The target is a DUF3016 domain-containing protein from a Gammaproteobacteria bacterium.

Target sequence: MRAIRNGIILVLLLGIAGLAEAKRTEFLVNLENNTILTSSGKPPSIEAVAQAIRAAGASQAYPWTASGGDSGVLQLTTLVRNKHTVVVNVTFDTKTYGIRYASSINMNYKNKAGIGKEIIHPFYNDWVALLKQGIDAELQKL

Starting nanobody, numbered sequentially along the chain: QVQLVESGGGLVQPGRSLRLSCAASGYTFSDRAMAWYRQAPGKQRELVASIFSDGGANYADSVKGRFTISRDNGKNTVYLQMNSLKPEDTAVYYCNVVSNPYWGQGTQVTVSS

Here is the predicted structure of the unmutated complex.
Amino acid sequence: MRAIRNGIILVLLLGIAGLAEAKRTEFLVNLENNTILTSSGKPPSIEAVAQAIRAAGASQAYPWTASGGDSGVLQLTTLVRNKHTVVVNVTFDTKTYGIRYASSINMNYKNKAGIGKEIIHPFYNDWVALLKQGIDAELQKL
Amino acid sequence: QVQLVESGGGLVQPGRSLRLSCAASGYTFSDRAMAWYRQAPGKQRELVASIFSDGGANYADSVKGRFTISRDNGKNTVYLQMNSLKPEDTAVYYCNVVSNPYWGQGTQVTVSS
């Protein structure tokens, strides 16, 4: 019973962040295959989905400006404190949507191709996670 | 491992106020966004309010103007000030780090005459 291997792990101490303040990073998370759930229980129109995404983005504490939408893709851009720019692509149909990283400025983004992972400032994952929760709340109104 | 302890719930009359607290540990609190959620019997858990590490806050439409989220990074604590409480606010309230799949026990808020 005392031979328990504690795989300790999940702690993201992995960020060997130690070097400079701009070195805080973690693995980038794309939020894919999110099921669209509405209070009506019926699939909304694709236009209603696009509107929900635009409304959710605009209502965030750091608002996202939307462009596109005609082909099931909205590009959302946020500029935070005149310092960080993030662009995501939100792909959607009447049943699912996904939020994927497109580009950024001053987010310490790197593609660590040697391990097949992307890293970015932790702000990104938090901003996108709350954008997703906002989108879900708007979709629920349908 | 993340630990979250909610407190401050209780039974109150409509129109009254409560302040919830959430003590957080097991991660770098000042690096992460925090949120309050609630779950009423028979309903799904819903986002109530969220706050980024730098203080930017979001609110569900049903609580805007009545609830205020705040944080004290020096105490690793997030708060929810709930004013003008309504029976519809009756729920178990949970705090969490955004995207963490594990939940604390929550704190019960009951608004009833």

All structures and binding effects here are computed estimates that only experiments could confirm.

Problem: With the starting nanobody as the reference, what does D54→T/S99→D do?

Solution: The pair is computed to be unfavorable. In CDR2, T54 keeps the hydrogen bond to target Y62 and reaches target F123, but cannot form the salt bridge that D54 makes with target R81. In CDR3, S99 only grazes target A129, and D99 finds no lasting partner. The lost bridge is a plausible cause, though the two mutations cannot be separated.

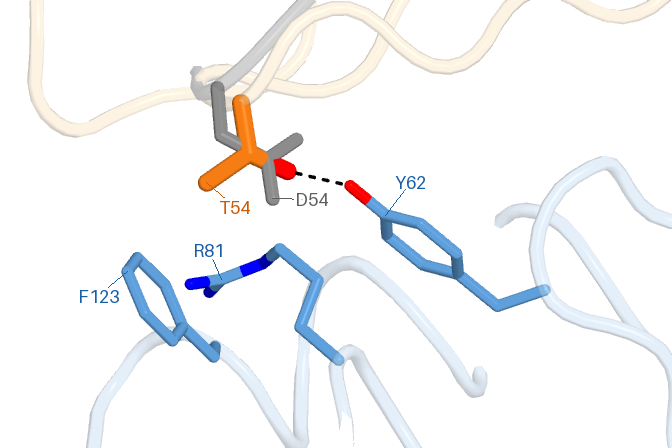
D54→T near target Y62, R81 and F123, with the old side chain gray, the new one orange and target residues blue. Each close-up shows one of several predicted models, with close polar atoms joined by dashes; only those that persist from model to model count as bonds in the text.

Problem: How does S53→R in CDR2 compare with the reference?

Solution: It is computed to be unfavorable. Arginine turns the serine's faint touch on target F123 into real contact, but also brings a positive charge close to target R24. Repulsion probably outweighs the added packing.

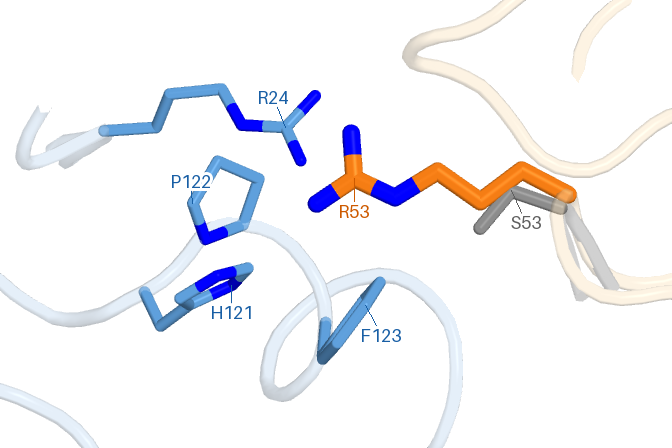
S53→R beside target R24, H121, P122 and F123.

Problem: What follows from R32→N in CDR1?

Solution: The computed effect is strongly unfavorable. R32 forms a salt bridge with target D126, which the shorter, neutral asparagine hardly reaches. Binder F52 picks up contact with D126, but this appears to be a poor substitute for the charge pair.

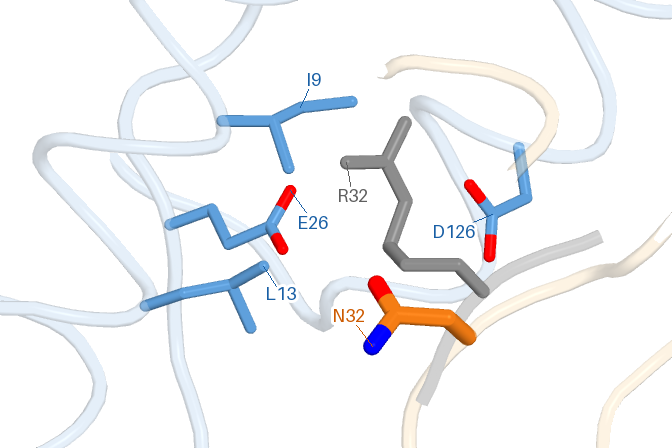
R32→N with target E26 and D126.

Problem: How does the mutant R32→K/S50→N fare?

Solution: This mutant is computed to be strongly unfavorable. K32 keeps the salt bridge to target D126 and adds one to target E26, while N50 in CDR2 lies against target L130 as the serine does. Binder N58, however, loses its hydrogen bond and packing with target Q60. These contacts do not readily explain so large a drop, and neither mutation can be blamed alone.

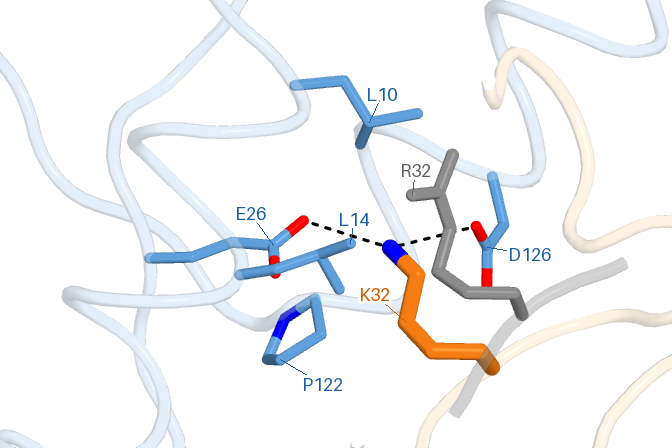
R32→K with target E26, P122 and D126.

Problem: What happens with S50→D?

Solution: A strongly unfavorable change is computed. Aspartate gives up the serine's contact with target L130, and the nanobody shifts on the target. Binder D54 loses packing with target R81, binder N58 its hydrogen bond to target Q60, and binder V98 its contact with target A129. A charge is probably hard to accommodate beside the nonpolar leucine.

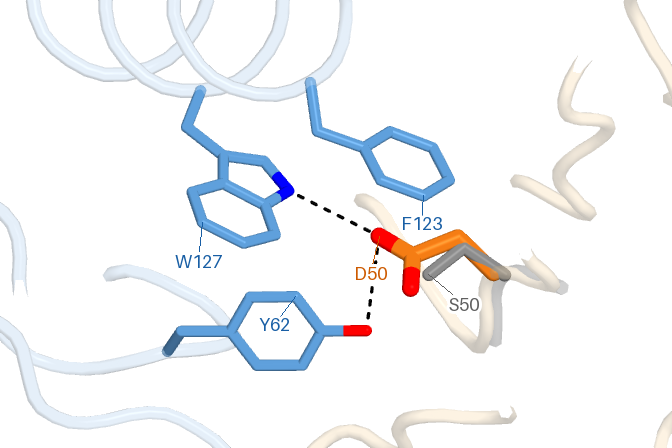
S50→D with target Y62, F123 and W127, the old binder overlaid on the new pose.

Problem: What is the effect of G56→K in CDR2?

Solution: It is computed to be favorable, and this mutant becomes the reference. Glycine only brushes target A61 and Y62, whereas lysine rests against both, so its hydrocarbon stem may matter more than its charge. Binder R32 also gains a salt bridge to target E26 and contact with target P122. Binder N58 trades its links to target Q60 and the A61 backbone for a hydrogen bond to the backbone of target S59.

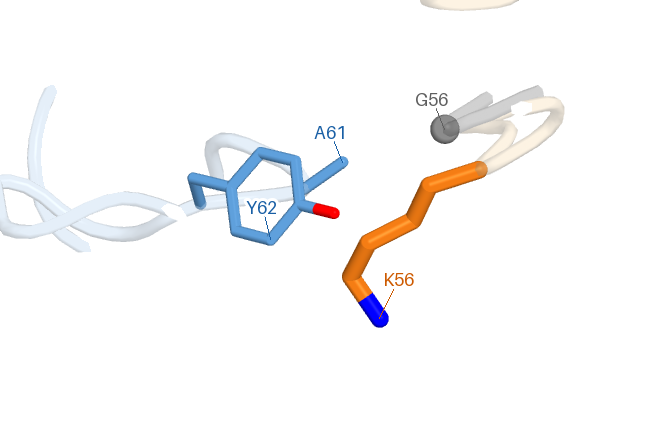
G56→K next to target A61 and Y62.

Problem: On the reference carrying K56, what does S50→R do?

Solution: The mutation is computed to be strongly unfavorable. The reference seats S50 against target L130, but the mutant yields no reliable binding pose, so its contacts cannot be read. Together with the aspartate result, this suggests that the site tolerates neither sign of charge, and arginine's bulk may add to the difficulty.

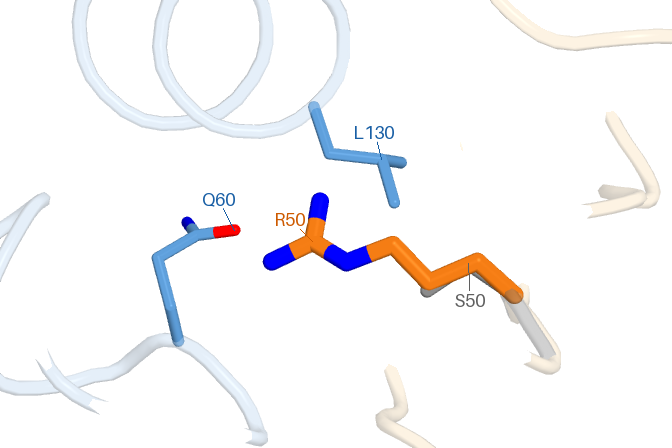
S50→R near target Q60 and L130, the mutant overlaid on the earlier design's pose.

Problem: How does R32→N behave with K56 present?

Solution: Here it is computed to be unfavorable. R32 now bridges to target E26 and D126 and leans on target P122, while asparagine only skims the acids. Binder F52 again gains contact with D126, but binder D31 and D54 lose packing with target R24 and Y62, respectively, and binder V98 loses a backbone hydrogen bond to target Q133. The arginine seems to steady the wider interface.

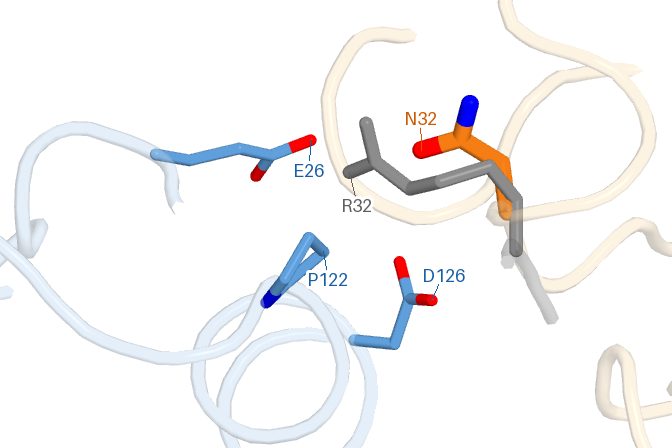
R32→N with target E26, P122 and D126.

Problem: What comes of D31→A in CDR1?

Solution: The computed result is unfavorable. D31 both lies against target R24 and forms a salt bridge with it. Alanine does neither, making only glancing contact with target F123 and D126, and binder D54 loses packing with target Y62. A methyl group is probably too small to replace what is removed.

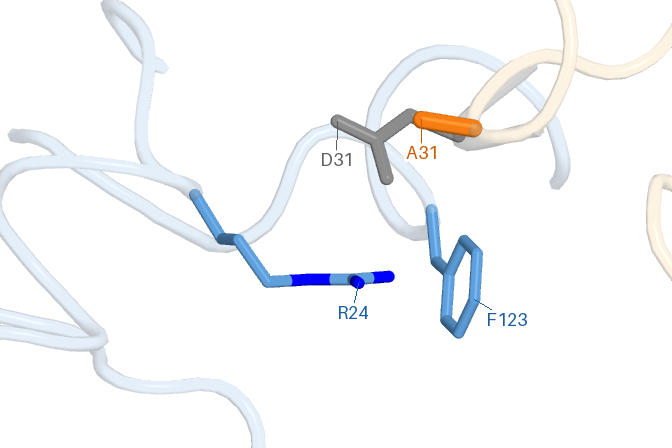
D31→A near target R24 and F123.

Problem: And what comes of D31→I?

Solution: Isoleucine is computed to be favorable and joins K56 in the reference. It too gives up the salt bridge, but it stays against target R24 and extends to target P122, while binder S99 gains packing with target D126. Set beside alanine, this suggests that the charge at position 31 is dispensable if the side chain supplies enough nonpolar surface instead.

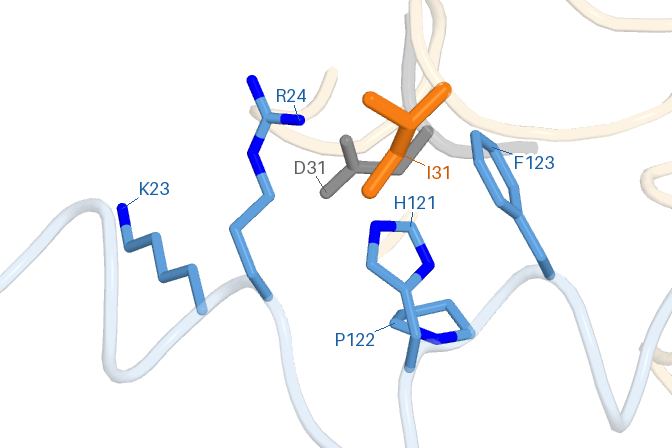
D31→I among target R24, H121, P122 and F123.

Problem: How does Y27→F/D54→E compare with this reference?

Solution: The pair is computed to be about neutral, so the reference stands. Neither aromatic residue at position 27 in CDR1 holds a contact with the target. E54 reproduces the aspartate's hydrogen bond to target Y62, its salt bridge to target R81 and its packing with both. Contact with target A61 passes from binder F52 to N58. The site seems to accept either acid.

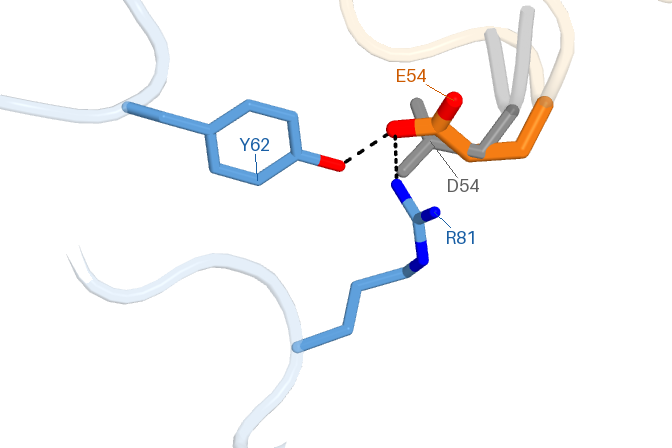
D54→E with target Y62 and R81.

Problem: What does Y27→W change?

Solution: No clear difference in binding is computed, and the mutation is not kept. Like tyrosine, tryptophan has no persistent partner on the target. The pose moves and binder I31 loses contact with target R24, apparently at little net cost.

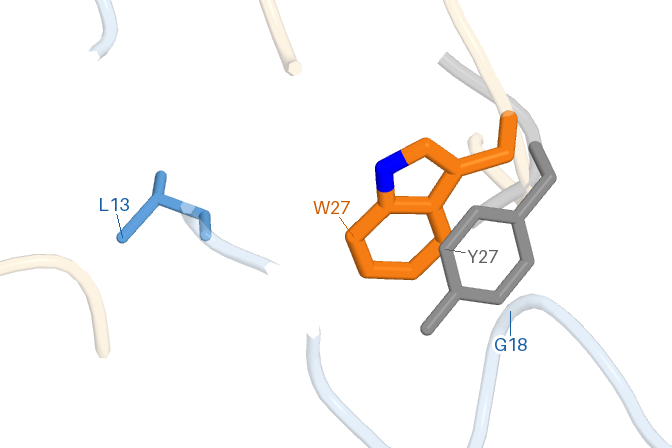
Y27→W with target L13 and G18, the old binder overlaid on the new pose.

Problem: What is the outcome of S99→Y in CDR3?

Solution: It is computed to be roughly neutral, leaving the reference unchanged. S99 sits against target N125 and D126 and hydrogen-bonds to the latter. Tyrosine keeps N125 and reaches target V29 but lets go of D126. Binder N58 and V98 gain contact with target A61 and A129, respectively, while V98 loses its links to target D126 and Q133 and binder R32 leaves target P122. Gains and losses appear to cancel.

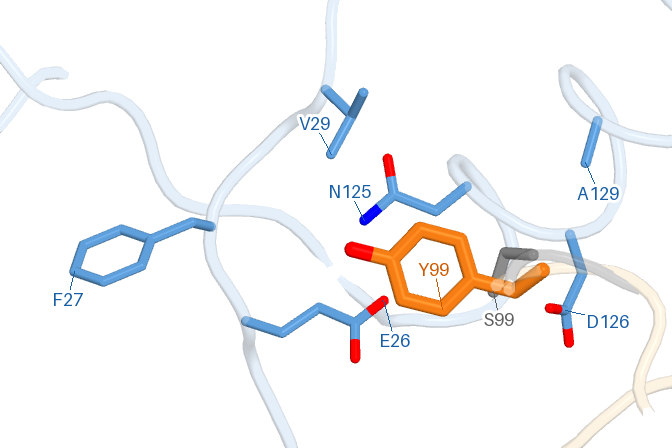
S99→Y near target V29, N125, D126 and A129.

Problem: How does T28→D/A33→V in CDR1 fare?

Solution: The combination is computed to be favorable, and both mutations enter the reference. T28 has no regular partner, whereas D28 forms a salt bridge with target R24, restoring the kind of pairing that D31 once supplied. V33 keeps the alanine's backbone hydrogen bond and packing with target D126, and binder I31 gains contact with target F123. The new bridge is an appealing explanation, but valine may contribute too, as neither mutation is tested alone.

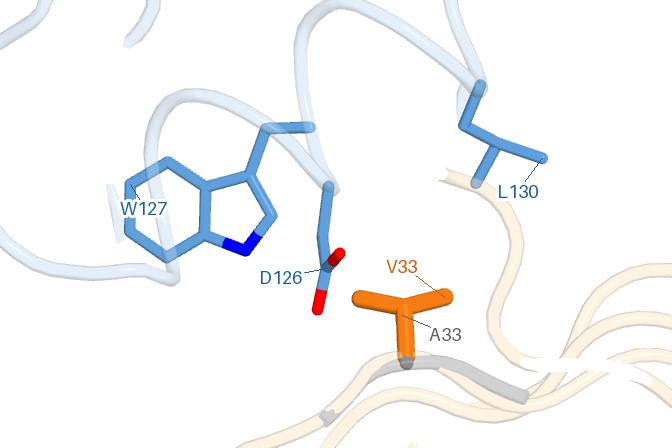
A33→V with target D126, W127 and L130.

Problem: What does S99→A do to the updated reference?

Solution: Its computed effect is essentially neutral, and serine stays. Alanine still nestles against target N125 and D126, losing only the hydrogen bond to D126. That bond therefore seems to add little.

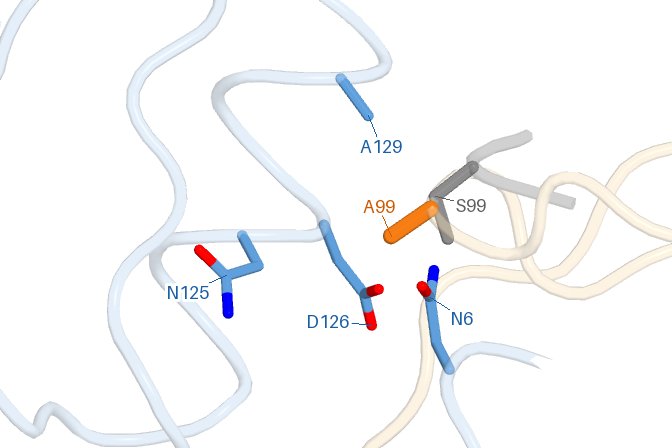
S99→A beside target N125, D126 and A129.

Problem: What results from F52→L/S99→R?

Solution: This mutant is computed to be about level with the reference and is not adopted. In CDR2, F52 spans target A61, Y62, W127 and L130, of which leucine retains only Y62. R99 forms salt bridges with target E26 and D126 and touches target N125 and A129. Binder R32, V33 and N58 gain packing with target D126, L130 and A61, respectively. However, R32 loses its bridge to E26, binder D28 its bridge to target R24, and binder I31 its contact with target F123. One mutation may be offsetting the other.

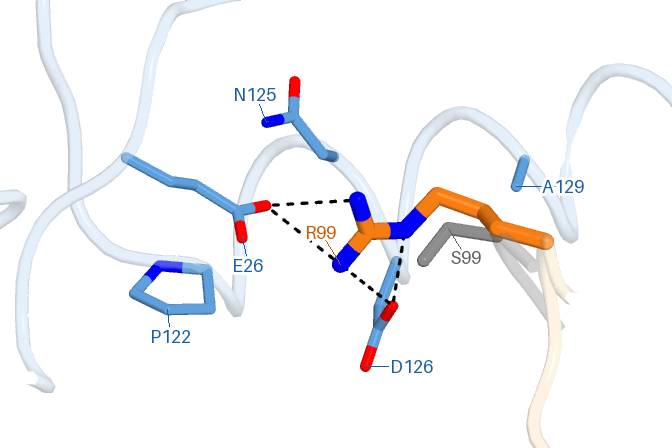
S99→R with target E26, N125, D126 and A129.

The best design carries T28→D/D31→I/A33→V/G56→K. It is computed to be much more favorable than the starting nanobody, with a confidently predicted interface.

Final sequence: QVQLVESGGGLVQPGRSLRLSCAASGYDFSIRVMAWYRQAPGKQRELVASIFSDGKANYADSVKGRFTISRDNGKNTVYLQMNSLKPEDTAVYYCNVVSNPYWGQGTQVTVSS

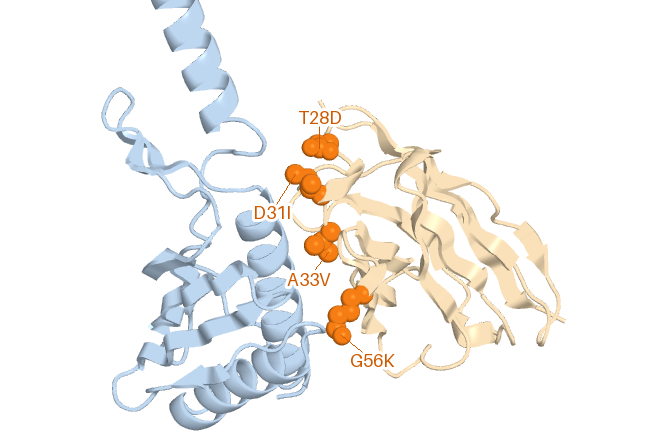
The final complex, with the target pale blue, the binder pale orange and side chains that differ from the start shown as orange spheres.

For this target, the predictions favor a CDR1 that matches both charge and shape. Binder position 32 calls for a long, positive side chain facing target E26 and D126, with arginine the best supported. Position 31 does best with a sizeable nonpolar residue against target R24, H121, P122 and F123. An acid at 28 pairs with R24, and is favored together with valine at 33, whose backbone bonds to D126.

In CDR2, the predictions favor a small, uncharged residue at binder position 50 against target L130, and lysine at 56 along target A61 and Y62. The best design also keeps an acid at 54 for target Y62 and R81, and phenylalanine at 52 across the patch around target W127, though neither is tested in isolation. Binder Y37, N58 and V98, never mutated, add hydrogen bonds to target Q133 and the S59 backbone. Positions 27 and 99 tolerate several side chains without predicted gain. The changes to avoid are a charge at 50, arginine at 53 near target R24, alanine at 31, and a short neutral residue at 32.